The surface in front of us is mostly helical, with an aromatic, hydrophobic patch beside a cluster of acidic side chains. It belongs to a dihydroneopterin aldolase/epimerase domain-containing protein from Candidatus Mesenet, and an antibody Fv covers it. Every structure and outcome here is a computational prediction, not a laboratory measurement.

The target: MQKIRIKNLPAYAKIGCYNWEKVITQKLLITVIISINVGAANINAPVVDYYEFSQDIKSFAQGCECNFLEEMAKKLLDYIMLNDKILHCYLQILKPSALDGVGEVSVIIEK

Our starting design: VH: DVQLQESGPSLVKPSQTLSLTCSVTGDSLTRGRSSWIRKFPGNRLEYMGYVYYSGSYGYNPSLKSRISITRDTSKNQYYLDLNSVTTEDTATYYCANNDDGYWGQGTLVTVSA VL: DIVLTQSPATLSVTPGNSVSLSCRASQSLQFAVHWYQQKSHESPRLLIKFASQLESGIPSRFSGSGSGTDFTLSINSVETEDFGMYFCQQGVPGSRTFGGGTKLEIK

Predicted starting complex, target first:
């Protein structure tokens, strides 16, 4: 079993319930740790291409028009786990602006 | 700019192996997914499989034991081998790269006795 | 295996009118569906990623919507260059099967 961590991947998405949040993209930081079944891997070849994986995550998050971080996190986690080579996924989505710039809020989910 | 070109035979006999090459020209080989897709008579597309620059690969289950997709990063090429072909494998074969944003022109392969 | 069913199989339209093309998935894909156009004697061209993200260089008359199992490609005011085949594709990593296609033809 191997783990891959992608830390603080930036994604710009429409997130939140206010009218301005539905038209303006906000910066989110996405952290993912995946556990991978290496028993299906070829010798000397990674099971998951982490550049492609990070681009898929970014593109998915940027297309998600969610009212809540919890909603986006659930949808993104479900999307990631459609890949049958992934055994477990830890996902964090950080919204730096959620507390008027004086703190940070993140949602953490795993399965 | 990136360009892809399929090359290989246009006619293959049943039971033989179909072998195609995709040559990538432009800048260096991208880190994106390198894919093979085919279009059958009647306009149905089938995603055949992929290989990443890293060598990680995945195949359409319908082709499982018959297909091999490999690459040679030193030549900026990747390859399709499809074993034990039948007339039902007659199709236009495309190579594609970078989330299937760059496509070759396609090459028609006919499987006929 | 996930099956994508496109309808209608053929859609005849007069240029200037608007159309909608349907793609239905056998199980939820969230919004991980891509749309391609293929004109006669050309390679497929990516129009839309992740249900609604219009690709660079694609005219704004194209739009996509949907999530879960039901997805729609819409073309406002069809132009003569828009006729051809349209395919949806599942965007799940490792499995990227296509739907059966919709032929858009001149009425």

Binder residues carry H: or L: for heavy or light chain, target residues have no prefix, and numbering is sequential along each chain. We compare each candidate with the working design, the best so far.

## Candidate 1

We begin with H:G55Q and L:F31Q. H:Gly55 grazes Ala45, while L:Phe31 lies against Phe60, Gly63 and Cys64. Once both are made, the predicted interaction is essentially preserved, and we keep the starting design. L:Gln31 only brushes Phe60, L:Gln30 leaves it, and H:Gln55 grazes Asn44. The binder's phenylalanine seems dispensable.

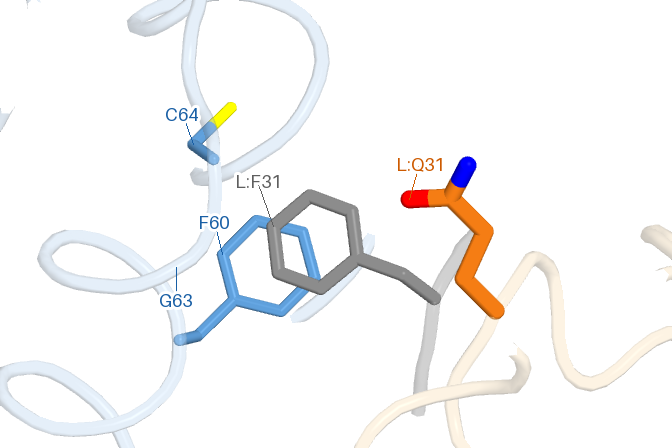
L:F31Q, old side chain gray and new orange, with target residues Phe60, Gly63 and Cys64 in blue. Here and below, any dashes link polar atoms that lie close in one sampled model; a bond that most other predictions lack is treated as absent in the text.

## Candidate 2

Next come H:Y50F, at a tyrosine without steady contact, and H:S54D, at a serine skimming Asn44 and Asp49. With these installed, we expect an inferior binder. No reliable pose emerges, so repulsion between the new aspartate and Asp49 is only a guess.

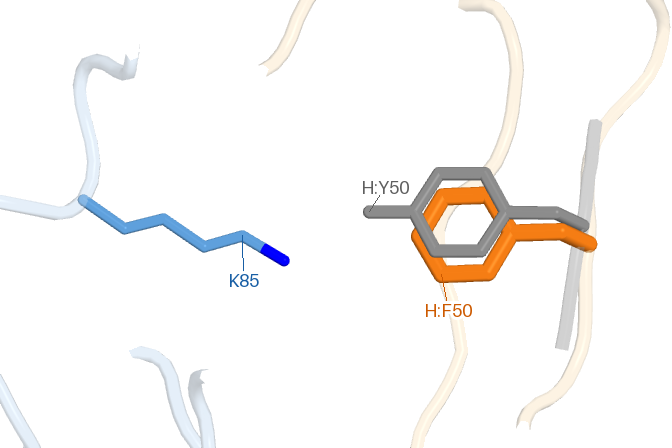
H:Y50F laid onto the earlier pose, with target Lys85.

## Candidate 3

H:D99Y changes a residue with no steady partner, and L:F31L replaces the ring against Phe60, Gly63 and Cys64. Following both, the modelled complex is about equally stable, so neither stays. H:Tyr99 meets Tyr51 and hydrogen-bonds to the Glu52 backbone, but L:Leu31 holds only Phe60 and L:Gly91 loses its bond to Tyr79. Gains and losses may cancel.

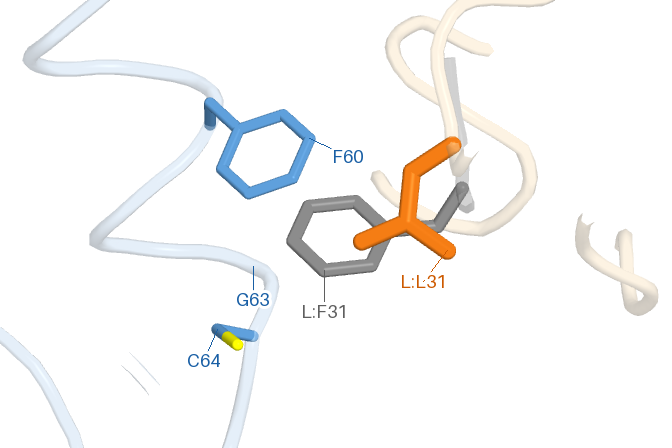
L:F31L with target Phe60, Gly63 and Cys64.

## Candidate 4

H:R31L and L:R96N remove two arginines, the first brushing Tyr51, the second salt-bridged to Asp56. The predicted binding verdict: worsened. The pose is uncertain, but neutral asparagine cannot keep that bridge, a plausible cost.

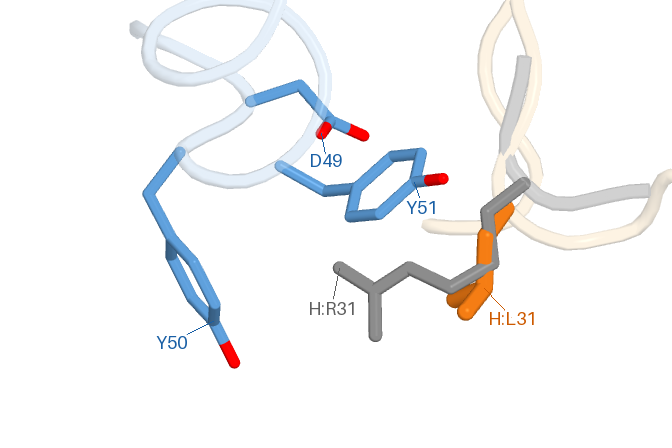
H:R31L laid onto the earlier pose, with target Asp49, Tyr50 and Tyr51.

## Candidate 5

Now take H:S54P alone, where serine lightly touches Asn44 and Asp49. Predicted binding under this substitution is roughly preserved, and the working design stands. Proline makes no steady contact, and the pose shifts: H:Arg33 bridges to Asp56 while H:Tyr52 leaves Asp49, perhaps an even trade.

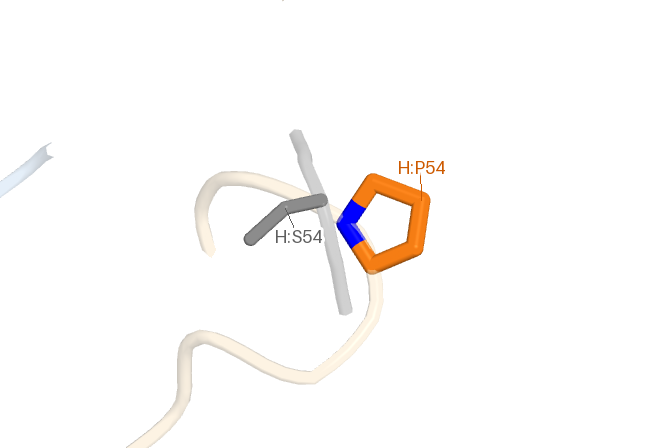
H:S54P, with the old binder laid onto the new pose.

## Candidate 6

L:Q30I and L:F31G alter CDR-L1 neighbours that both rest on Phe60, the latter also on Gly63 and Cys64. Relative to the working design, they make the predicted interaction stronger, and we carry both forward. L:Ile30 spans Phe60, Asp78 and Leu82, while L:Gly31 hardly reaches Phe60. Isoleucine probably suits this hydrophobic patch, though the substitutions are not tested separately.

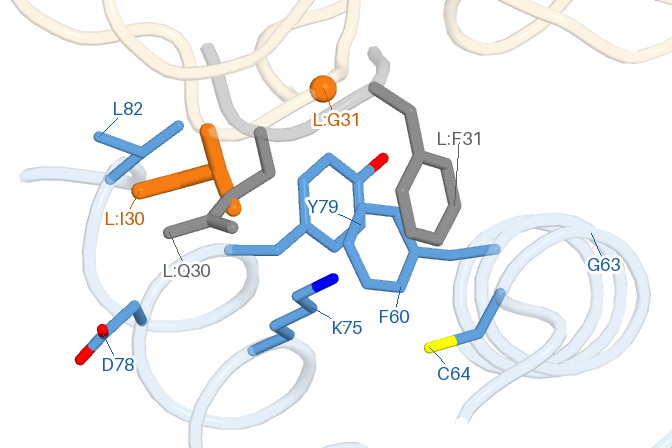
L:Q30I and L:F31G with target residues including Phe60, Asp78, Tyr79 and Leu82.

## Candidate 7

Consider H:Y52H with L:Q53N. The tyrosine lies against Asp49 and Glu52; the glutamine touches Gly63 and hydrogen-bonds to the Ser59 backbone. Once these are made, the computed interaction is undermined. H:His52 keeps only Asp49, and L:Asn53 bonds to the Gly63 backbone instead. The smaller ring's loss of Glu52 may be the cost.

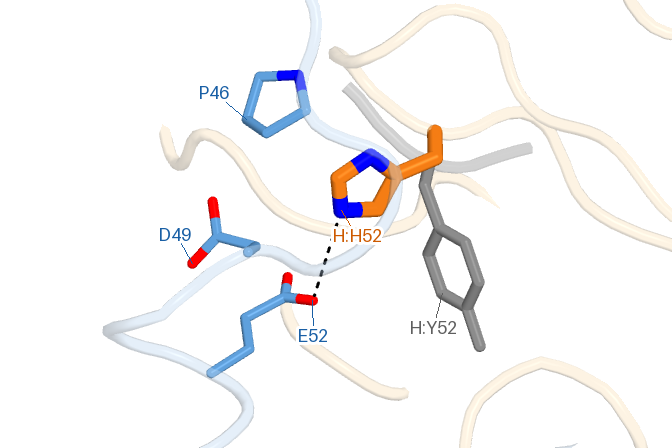
H:Y52H with target Pro46, Asp49 and Glu52, the old binder laid onto the new pose.

## Candidate 8

H:Y57L changes a residue without steady contact, and L:F50N replaces a ring nestled against Ser59, Phe60 and Tyr79. With both installed, the binder is predicted to be far inferior. We have no dependable pose, but a small polar amide seems a poor replacement for that aromatic packing.

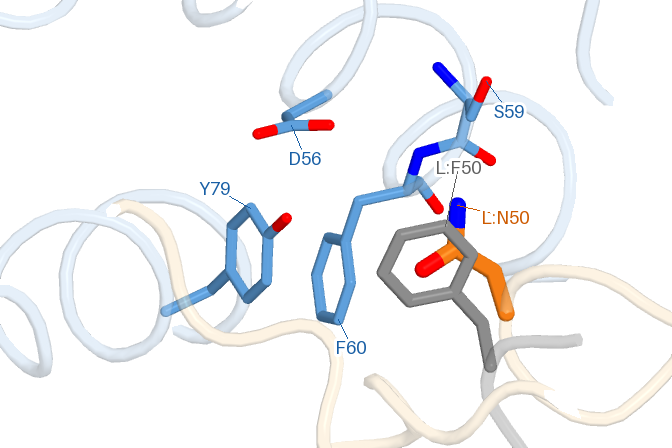
L:F50N with target Asp56, Ser59, Phe60 and Tyr79.

## Candidate 9

H:S54I and H:S56R replace two CDR-H2 serines, the first now hydrogen-bonded to Asp49, the second skimming the Ala45 to Asp49 stretch. Following these, the modelled complex is less stable. H:Arg56 reaches Asn44, Pro46 and Tyr50, and H:Tyr57 gains contacts too. But isoleucine loses the Asp49 bond and H:Tyr52 leaves Glu52, which may matter more.

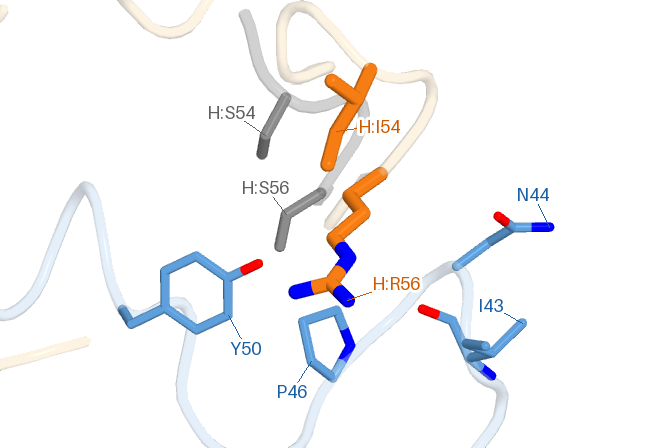
H:S56R and H:S54I with target Ile43, Asn44, Pro46 and Tyr50, the old binder laid onto the new pose.

## Candidate 10

L:G31I and L:G91A enlarge two glycines, one grazing Phe60, the other hydrogen-bonding through its backbone to Tyr79. The computed binding verdict: improved, so both stay. L:Ile31 settles against Phe60 and Cys64, L:Ala91 keeps the bond, and L:Ile30 gains Tyr79. Fuller hydrophobic coverage is the likely reason.

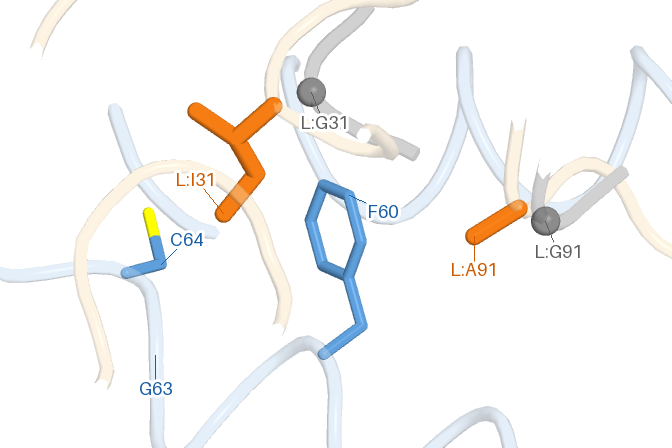
L:G31I and L:G91A with target Phe60, Gly63 and Cys64.

## Candidate 11

Here L:Q53N comes with L:A91S. The glutamine contacts Gly63 and the Ser59 backbone; the alanine's backbone bonds to Tyr79. Predicted binding under this pair is improved, and we adopt it. L:Asn53 bonds to the Gly63 backbone and touches Glu65, while L:Ser91 retains Tyr79. Heavy-chain contacts rearrange: some go, but H:Tyr50 hydrogen-bonds to Glu52 and H:Tyr52 trades Asp49 for Tyr51. Since L:Q53N also appears in candidate 7, its companion substitution apparently matters.

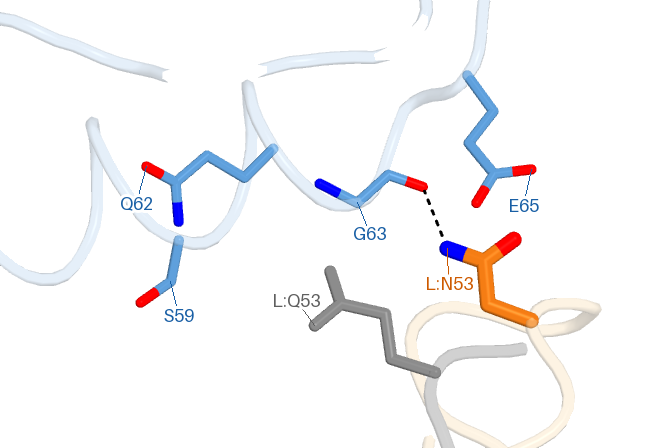
L:Q53N with target Ser59, Gln62, Gly63 and Glu65.

## Candidate 12

L:G94K replaces a CDR-L3 glycine just within reach of Glu52 and Asp56. Relative to the working design, it makes the modelled interaction stronger, and we keep it. Lysine forms a salt bridge with Glu52, and H:Ser56 bonds to Asp49, although L:Asn53 loses its Gly63 bond. This substitution earns the credit alone, probably by complementing the acidic cluster.

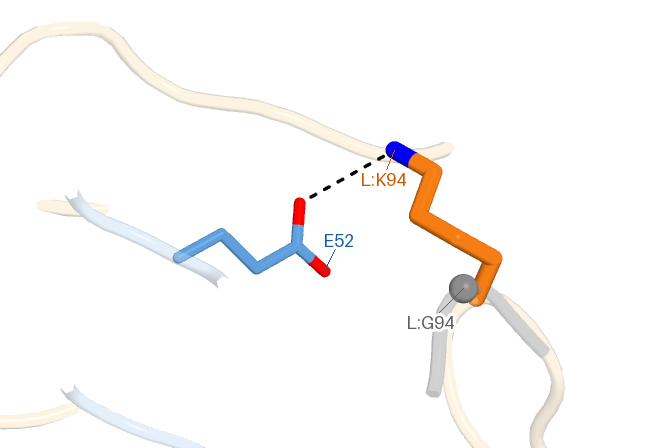
L:G94K with target Glu52.

## Candidate 13

H:S28G trims a CDR-H1 serine with no steady target contact. Once it is made, the predicted interaction is much the same, and we retain serine. H:Arg33 gains a bridge to Asp56 and L:Asn53 recovers its Gly63 bond, but glycine itself stays off the target, which may explain the indifference.

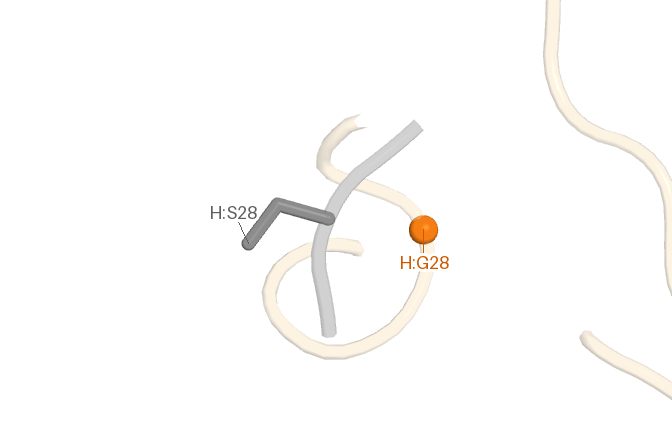
H:S28G, with the old binder laid onto the new pose.

## Candidate 14

H:Y57I and H:G58Y change a tyrosine grazing Glu52 and a glycine without a steady partner. With both installed, we expect a roughly equivalent binder, and adopt neither. Neither newcomer engages the target. H:Arg33 bridges to Glu52 and Asp56, perhaps offsetting the lost L:Arg96 bridge and L:Ser91 bond.

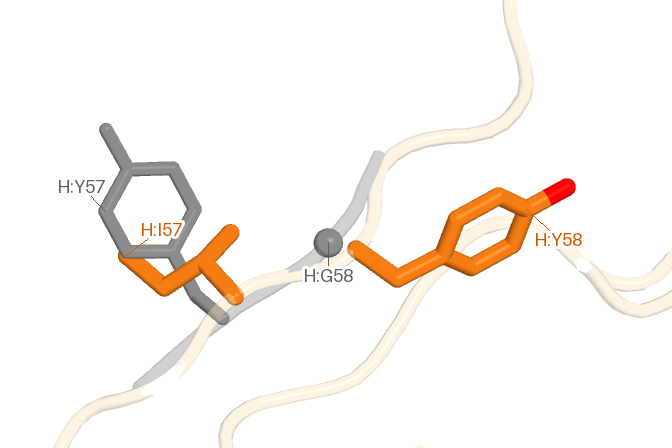
H:Y57I and H:G58Y, with the old binder laid onto the new pose.

## Candidate 15

L:P93R replaces a proline resting on Tyr79 and Leu82. Following it, the computed complex is about as stable, so proline stays. Arginine hydrogen-bonds to the Leu82 backbone, possibly compensating for the lost packing and for L:Arg96 releasing Asp56.

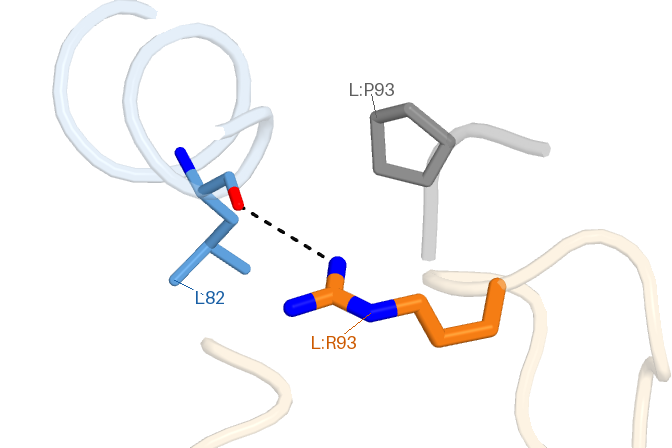
L:P93R with target Leu82, the old binder laid onto the new pose.

## Candidate 16

Now L:P93R, at that same proline, joins L:S91G, where the backbone bonds to Tyr79. The predicted binding verdict: steady, with neither carried forward. L:Arg93 again bonds to Leu82, while L:Arg96 loses Asp56 and L:Ile30 loses Phe60. L:Gly91 keeps its bond, suggesting that this side chain matters little.

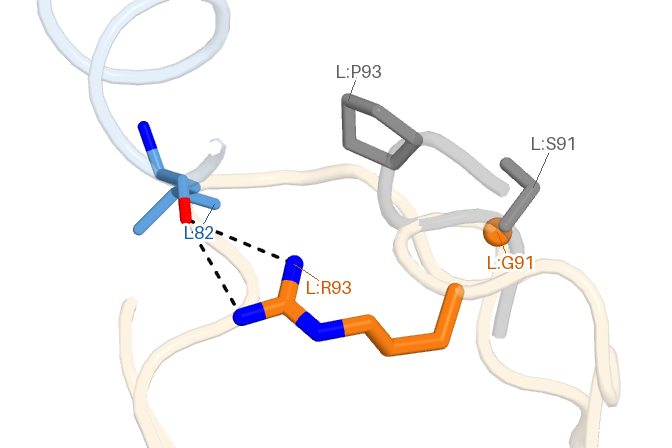
L:P93R and L:S91G with target Leu82, the old binder laid onto the new pose.

## Candidate 17

L:I31H and L:K94G replace the isoleucine against Phe60 and Cys64 and the lysine paired with Glu52. Predicted binding under these substitutions is severely impaired. Histidine keeps the same neighbours, but glycine forfeits the salt bridge, and H:Ser54 leaves Tyr51. The lost charge probably hurts, consistent with candidate 12, and the more polar histidine may add to the damage.

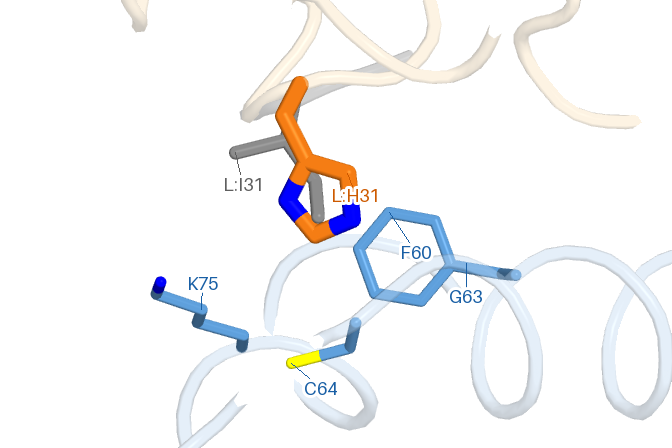
L:I31H with target Phe60, Gly63, Cys64 and Lys75.

## What this surface asks for

The best design overall is candidate 12, predicted to bind far better than the start. It carries L:Q30I, L:F31I, L:Q53N, L:G91S and L:G94K.

Its sequence: VH: DVQLQESGPSLVKPSQTLSLTCSVTGDSLTRGRSSWIRKFPGNRLEYMGYVYYSGSYGYNPSLKSRISITRDTSKNQYYLDLNSVTTEDTATYYCANNDDGYWGQGTLVTVSA VL: DIVLTQSPATLSVTPGNSVSLSCRASQSLIIAVHWYQQKSHESPRLLIKFASNLESGIPSRFSGSGSGTDFTLSINSVETEDFGMYFCQQSVPKSRTFGGGTKLEIK

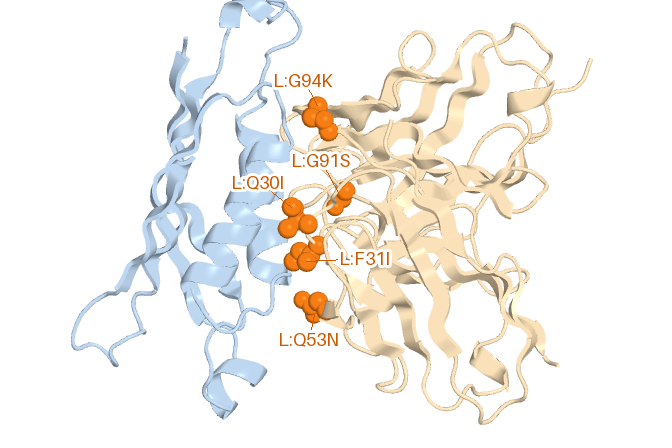
The final complex, target pale blue and binder pale orange, with side chains that differ from the start as orange spheres.

The predictions favor hydrophobic cover over Phe60, Tyr79 and Leu82: isoleucines at L:30 and L:31 and an aromatic ring at L:50, supported by L:Ala32, L:Val92 and L:Pro93. Position L:31 tolerates several side chains, and glycine, alanine and serine at L:91 all allow the backbone bond to Tyr79. At the edge, L:Asn53 hydrogen-bonds to Glu65 in the final model.

Over the acidic cluster, they favor positive charges and hydroxyl groups. L:Lys94 pairs with Glu52, the one gain traced to a single substitution, and L:Arg96 with Asp56, though that bridge sometimes lapses without penalty. H:Tyr50 bonds to Glu52, H:Ser56 bonds to Asp49, and H:Tyr52 covers Tyr51, Glu52 and Gln55.

The warnings all come from paired substitutions, so hold them loosely. The predictions argue against a small polar residue at L:50, removing the charge at L:94 or L:96, shrinking H:Tyr52, or placing an acid near Asp49. They also disfavor gaining peripheral contacts at the expense of Asp49 and Glu52.